The target is a DNA repair protein from Streptococcus gallolyticus, or possibly one domain of it. Its site is a long, mostly helical surface where hydrophobic side chains alternate with charged patches.

Target sequence: MLDSKQLRKLKRSDLFELLVEQAKEIETLQERVNELEDKLQRREINLSEAGSIAEAALAISKVFDEAQAAANVYLNNVKRLAGASEEDSEKS

The starting design is a helical minibinder of 92 residues: SSYIDGLTEDQLDDPLIESIVAQQNLIEAVKRIDAAGSGRPEVAAMKALLRRMNPTQVYRAQLAQALVAKGESSGEARALVAEFVRRVERSQ

Here is the predicted structure of the unmutated complex.
Amino acid sequence: MLDSKQLRKLKRSDLFELLVEQAKEIETLQERVNELEDKLQRREINLSEAGSIAEAALAISKVFDEAQAAANVYLNNVKRLAGASEEDSEKS
Amino acid sequence: SSYIDGLTEDQLDDPLIESIVAQQNLIEAVKRIDAAGSGRPEVAAMKALLRRMNPTQVYRAQLAQALVAKGESSGEARALVAEFVRRVERSQ
């Protein structure tokens, strides 16, 4: 795991390579989730517990809250780096 | 003075570095939840976290346009953008 000091020594192209590797890893995790959902759906057909699933996700919430904050930082920084790509600039 | 008003190359890369660190933390969180179990709460939490990540296809295009705009006269900036897009598309 690279820290920010090590990352500052890399070229911009190396930073983009890391982003590509991370995107691929995220896609692999998404496929993992899809597989797990398929197994759960085949094994248990219980839709009445949709509310309890959301509550159980909140019970994992320390990890989830930390990851959510990280995701927000990532999205905001990518949007700032893209800069002028706001879809619409309207005056009122 | 002009170099005080301008951004250094390191300052332009700080949002990329923050994004890489944040995305590392998100990936690790999803992996920790996966290791904790494969029940509905874990799968729901993993799915919710991954859904917060912008689809990399959309942000790749915006990021490539921003880099081209910043390095408009630079062959290196254009080569970096092209290589980034190629690598991400190959990882499909």
């Amino acid at each position: 795991m690279l820290d920010s000091k090590q990352l500052r020594k890399l070229k911009r192209s190396d930073l983009f390579e890391l982003l590509v590797e991370q995107a691929k890893e995220i896609e692999t995790l998404q496929e993992r989730v899809n597989e797990l959902e398929d197994k759960l759906q085949r094994r248990e057909i219980n839709l009445s517990e949709a509310g309890s699933i959301a509550e159980a996700a909140l019970a994992i919430s320390k990890v989830f809250d930390e990851a959510q904050a990280a995701a927000n930082v990532y999205l905001n920084n990518v949007k700032r780096l893209a800069g002028a790509s706001e879809e619409d600039s309207e005056k009122s | 003075s002009s170099y005080i008003d301008g951004l250094t190359e390191d300052q332009l890369d700080d949002p990329l570095i923050e994004s890489i660190v944040a995305q590392q933390n998100l990936i690790e969180a999803v992996k920790r939840i996966d290791a904790a179990g494969s029940g509905r709460p874990e799968v729901a939490a993993m799915k919710a976290l991954l859904r917060r990540m912008n689809p990399t296809q959309v942000y790749r295009a915006q990021l490539a346009q921003a880099l081209v705009a910043k390095g408009e006269s630079s062959g290196e900036a254009r080569a970096l953008v092209a290589e980034f897009v190629r690598r991400v598309e190959r990882s499909q």

Nothing here is measured in a lab: the structures are computed, and each effect is judged from the predicted interface. Each mutant is made from, and compared with, the parent sequence, meaning the best design so far. All swaps are in the binder, and target residues are marked as such.

What happens with lysine in place of Pro15, asparagine in place of Gln23 and valine in place of Tyr59? This mutant is predicted to weaken binding greatly, and it cannot be placed reliably on the target. Gln23, in helix 2, hydrogen-bonds to target Gln22 and Tyr74. The shorter asparagine may not reach them, though the other swaps could share the blame.

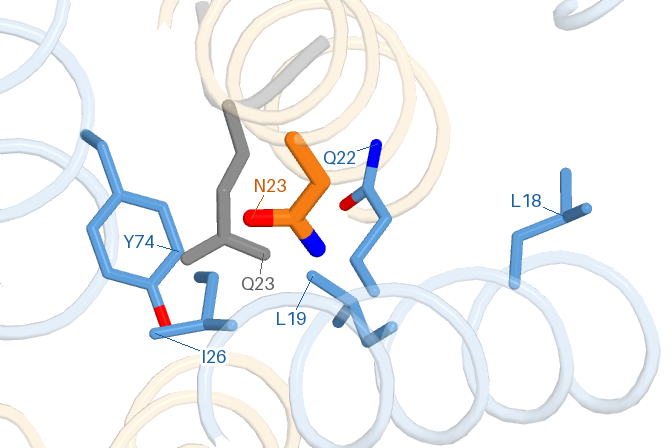
Asparagine (orange) in place of Gln23 (gray), overlaid on the parent's pose, with target Gln22, Ile26 and Tyr74 (blue). Dashes in these pictures mark polar contacts in a single prediction; the description keeps to bonds found in a majority of the models.

Does anything change with aspartate in place of Leu12 and histidine in place of Arg87? The pair is predicted to be harmless. Helix 4 gives up the salt bridge from Arg87 to target Glu17 and some nearby packing, which suggests these contacts are dispensable. Without a gain, the parent sequence stays.

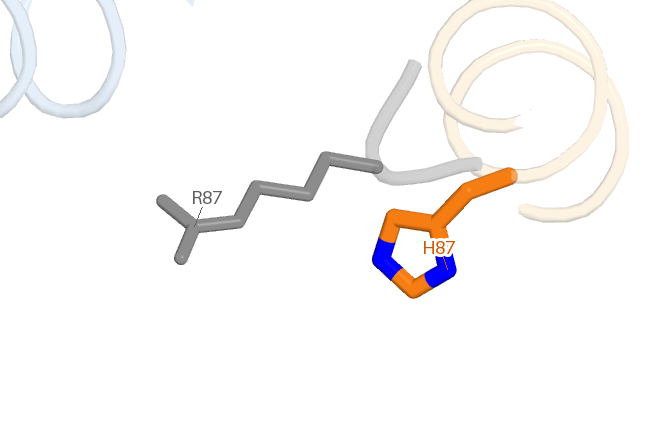
Histidine in place of Arg87, with the old binder overlaid on the new pose.

How about aspartate in place of Pro15 and glutamate in place of Ala29? Predicted binding is about the same. Both original helix 2 residues only graze the target, and neither acid finds a lasting partner.

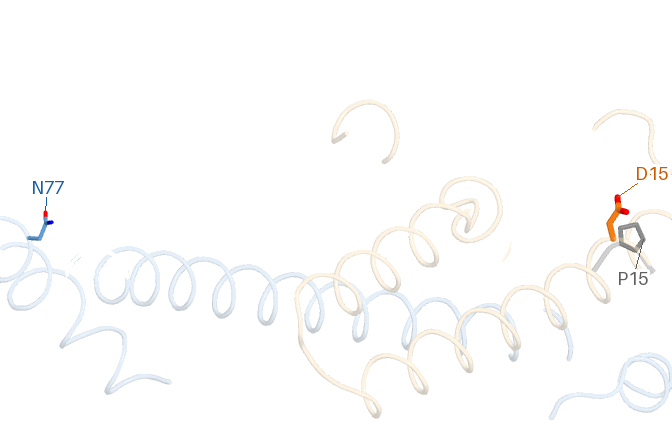
Aspartate in place of Pro15, with target Asn77.

What follows from isoleucine in place of Leu16, tryptophan in place of Phe84 and threonine in place of Ser91? These swaps are predicted to be harmless. Isoleucine preserves the packing against target Leu15 and Phe16. Tryptophan loses the hold of Phe84 on target Phe16, Leu19 and Val20, and threonine leaves target Lys24, so helix 4 again seems forgiving.

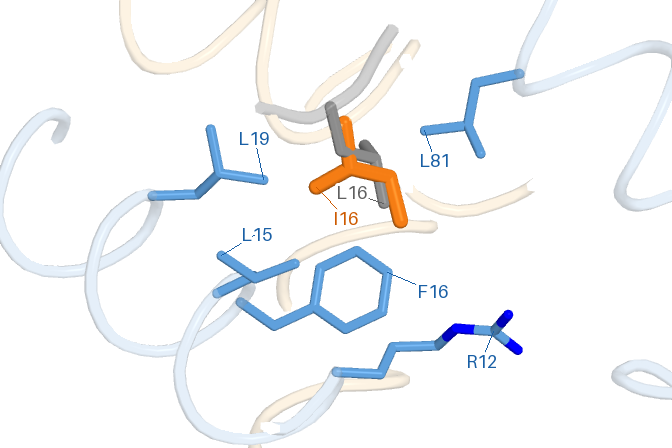
Isoleucine in place of Leu16, with target Leu15, Phe16 and Leu19.

And with aspartate in place of Lys31 and tryptophan in place of Met46? The combination is predicted to impair binding severely, leaving no dependable pose. Lys31 forms a salt bridge with target Glu25, which aspartate would probably repel. Met46, in helix 3, rests on target Val33, where tryptophan may be too bulky. Either could be responsible.

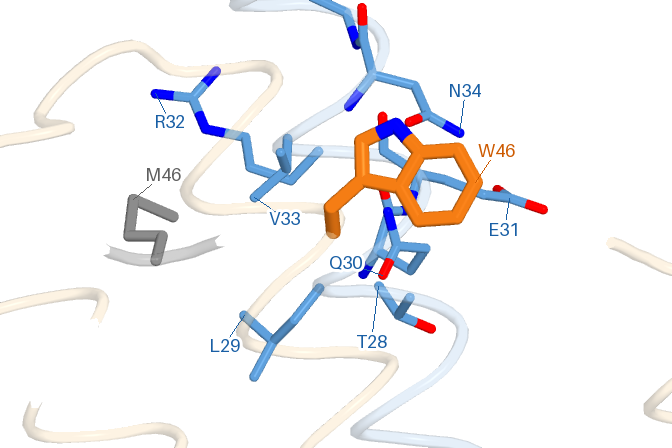
Tryptophan in place of Met46, overlaid on the parent's pose, with target Leu29, Arg32 and Val33.

How does helix 2 take arginine in place of Ile17, glutamine in place of Glu18 and arginine in place of Asn25? Binding is predicted to stay much as it is. Arg17 retains most of the isoleucine's packing and hydrogen-bonds to the backbone of target Leu7 and Leu10. Gln18 keeps the bond to target Asn77, and Arg25 meets target Ala70. Extra contacts need not bring a gain.

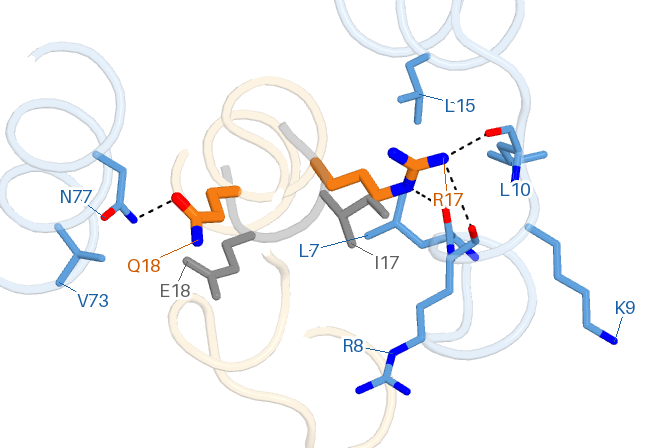
Arginine in place of Ile17 and glutamine in place of Glu18, with target Leu7, Leu10 and Asn77.

What of glutamate in place of Ala29, lysine in place of Arg52 and valine in place of Thr56? This mutant is predicted to be harmless. The hydrogen bond from Arg52 to target Asn72 disappears, as does some packing on target Phe64 and Ala67 when the pose shifts, apparently at little cost.

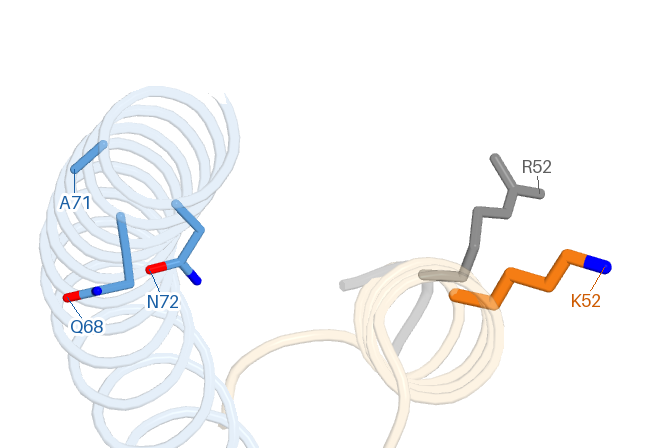
Lysine in place of Arg52, with target Gln68, Ala71 and Asn72.

Does it matter if glutamate stands in place of Gln11, threonine in place of Ile33 and arginine in place of Gln62? Predicted binding hardly moves. Of the original residues, only Ile33 has steady partners, target Ile60 and Val63. The smaller, more polar threonine lets them go, so this patch seems secondary.

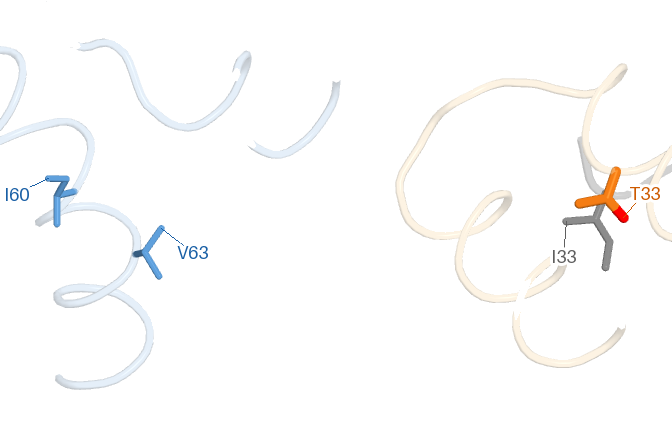
Threonine in place of Ile33, with target Ile60 and Val63.

What comes of phenylalanine in place of Ala29, tyrosine in place of Lys31 and phenylalanine in place of Leu49? Together they are predicted to be very harmful. Tyr31 trades the salt bridge with target Glu25 for packing on target Leu29. Phe49 keeps target Phe64 but loses target Ala67, and Phe29 only brushes target Ile60. The rings may force the accompanying shift in pose. Both mutants lacking Lys31 fare badly, although neither isolates it.

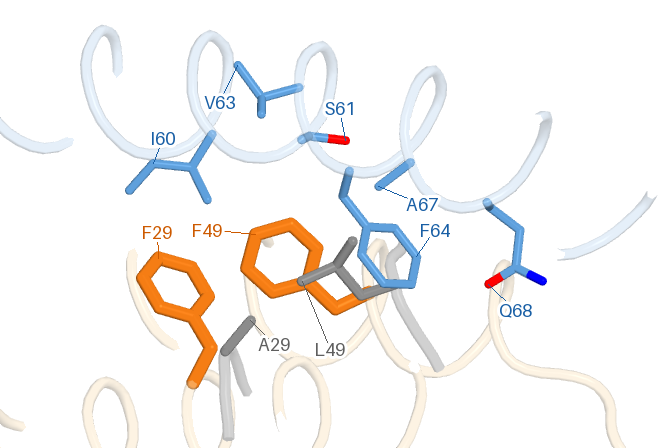
Phenylalanine in place of both Leu49 and Ala29, with target Ile60, Phe64 and Ala67.

How does the binder fare with leucine in place of Ile20, phenylalanine in place of Lys70 and methionine in place of Leu80? The swaps are predicted to be harmless. Leu20 still covers target Leu15, Leu18 and Leu19, as suits a similar hydrophobic residue. Phe70 reaches target Arg12 and Met80 spreads over target Ser13, Phe16 and Glu17, without net benefit.

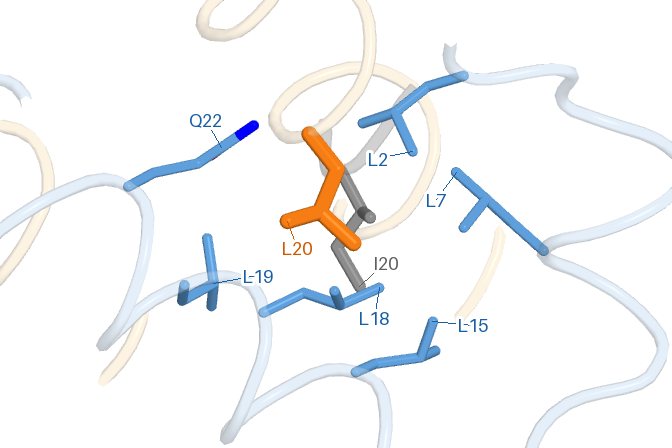
Leucine in place of Ile20, with target Leu15, Leu18 and Leu19.

What about proline in place of Arg40 and serine in place of Ala77? This pair is predicted to strengthen binding. Arg40, at the start of helix 3, forms a salt bridge with target Glu44 and touches target Ile53; proline instead nestles against target Leu40, Ile45 and Ala50. Its nonpolar ring fits well at the beginning of a helix and may suit this hydrophobic patch. However, Ser77 also gains contact with target Phe16 and the pose shifts, so the credit cannot be divided. This mutant becomes the parent sequence.

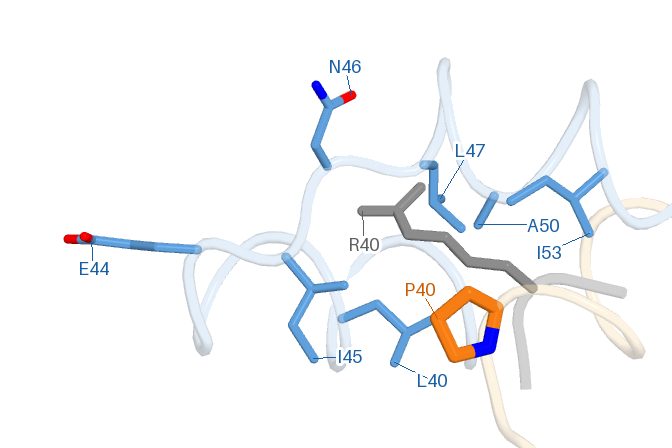
Proline in place of Arg40, with target Leu40, Glu44, Ile45 and Ala50.

Is there an effect from isoleucine in place of Leu7 and tyrosine in place of Glu18? Little change in binding is predicted. Loop position 7 loses target Leu81 while Tyr18 picks up target Ser4, perhaps an even trade.

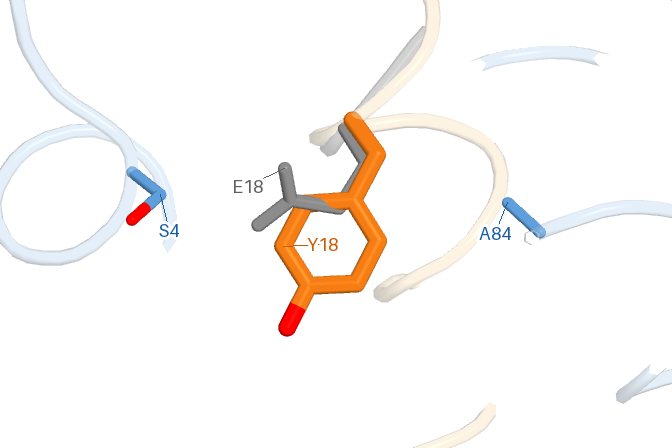
Tyrosine in place of Glu18, with the old binder overlaid on the new pose and target Ser4 and Ala84 drawn.

What happens with leucine in place of Val21, glutamine in place of Asp34 and tyrosine in place of Arg52? The set is predicted to be harmless. Neutral Gln34 gives up the salt bridge to target Arg32. New packing may compensate, with Leu21 extending to target Asp3 and Leu7, and Tyr52 lying on target Gln68 and Ala71.

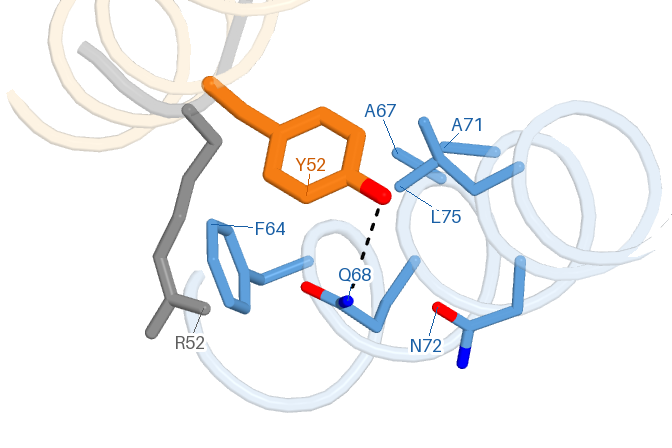
Tyrosine in place of Arg52, with target Phe64, Gln68 and Ala71.

How does helix 3 respond to asparagine in place of Pro41 and valine in place of Ala48? Predicted binding holds roughly level. Both positions are marginal in the parent sequence and remain so: Asn41 skims the target around its Ala50, and Val48 has no steady partner.

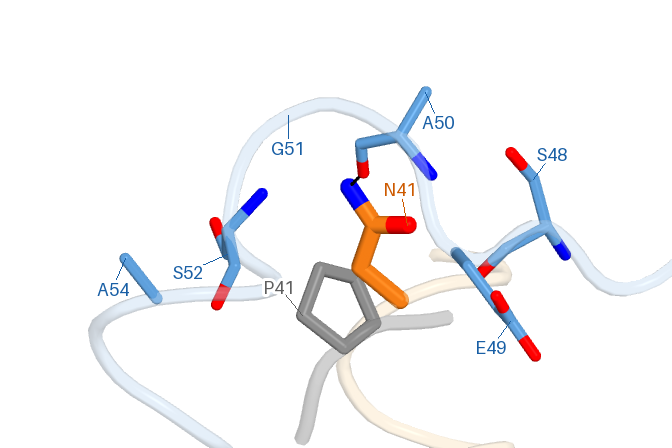
Asparagine in place of Pro41, with target Glu49, Ala50 and Ser52.

And what of methionine in place of Ile20, phenylalanine in place of Val30 and leucine in place of Arg60? These swaps are predicted to improve binding. Where Val30 touches only target Leu29, the larger ring also covers target Arg32 and Val33. Leu60 drops the arginine's contacts with target Gln22 and Tyr74 to settle on target Leu19, while Met20 keeps target Leu15, Leu18 and Leu19. Fuller hydrophobic packing is a plausible cause, though Leu16 loses contacts and no swap is tested alone. All three pass into the parent sequence.

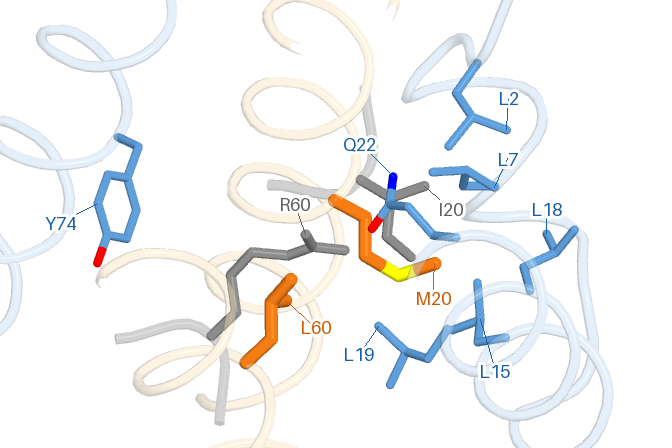
Methionine in place of Ile20 and leucine in place of Arg60, with target Leu15, Leu18, Leu19 and Gln22.

What changes with glutamine in place of Glu9 and aspartate in place of Glu83? The pair is predicted to be harmless, and the parent sequence stays. A hydrogen bond from Gln9 replaces the salt bridge to target Arg12, and Asp83 still rests on target Val20.

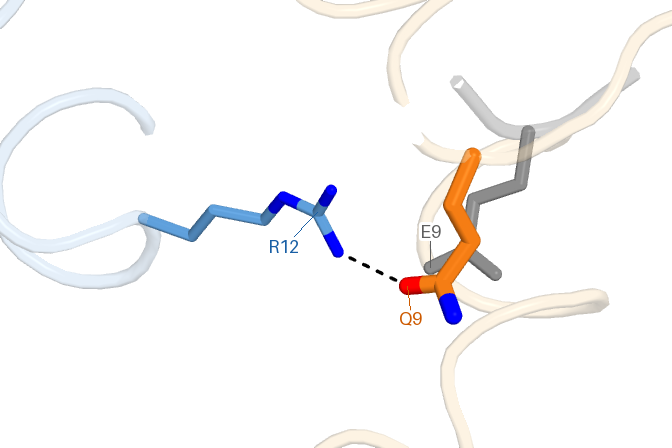
Glutamine in place of Glu9, with target Arg12.

The best design carries Met20, Phe30, Pro40, Leu60 and Ser77, and is predicted to bind far better than the start: SSYIDGLTEDQLDDPLIESMVAQQNLIEAFKRIDAAGSGPPEVAAMKALLRRMNPTQVYLAQLAQALVAKGESSGESRALVAEFVRRVERSQ

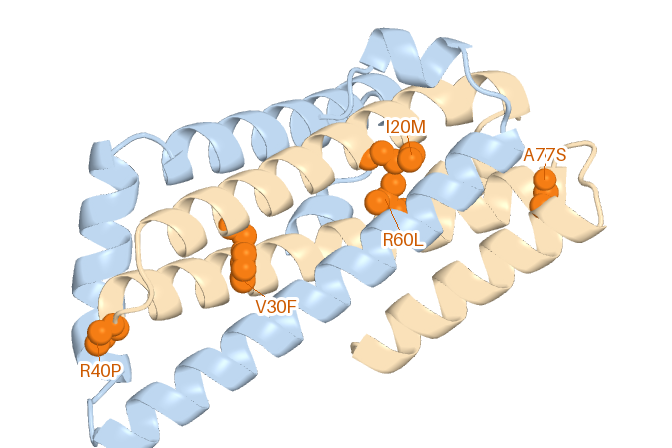
The final complex, with the target pale blue, the binder pale orange and the side chains that differ from the start as orange spheres.

For this target, the predictions favor a long hydrophobic face on binder helices 2 and 3. Aliphatic or flexible side chains at 20 and 60 meet the leucines around target Leu19. Ile27, an aromatic ring at 30, Leu50 and Met53 cover the stretch from target Ile26 to Val33. A compact proline at 40 meets target Leu40 and Ile45, and a small residue at 77 sits against target Phe16. Because the swaps come in groups, each individual preference is an inference.

Around that face, the predictions favor keeping Gln23 beside target Gln22 and a positive Lys31 opposite target Glu25, whereas the salt bridges from positions 9, 34 and 87 appear negotiable. They argue against the combinations that shorten Gln23, or that replace Lys31 while adding bulky rings at 46, or at 29 and 49.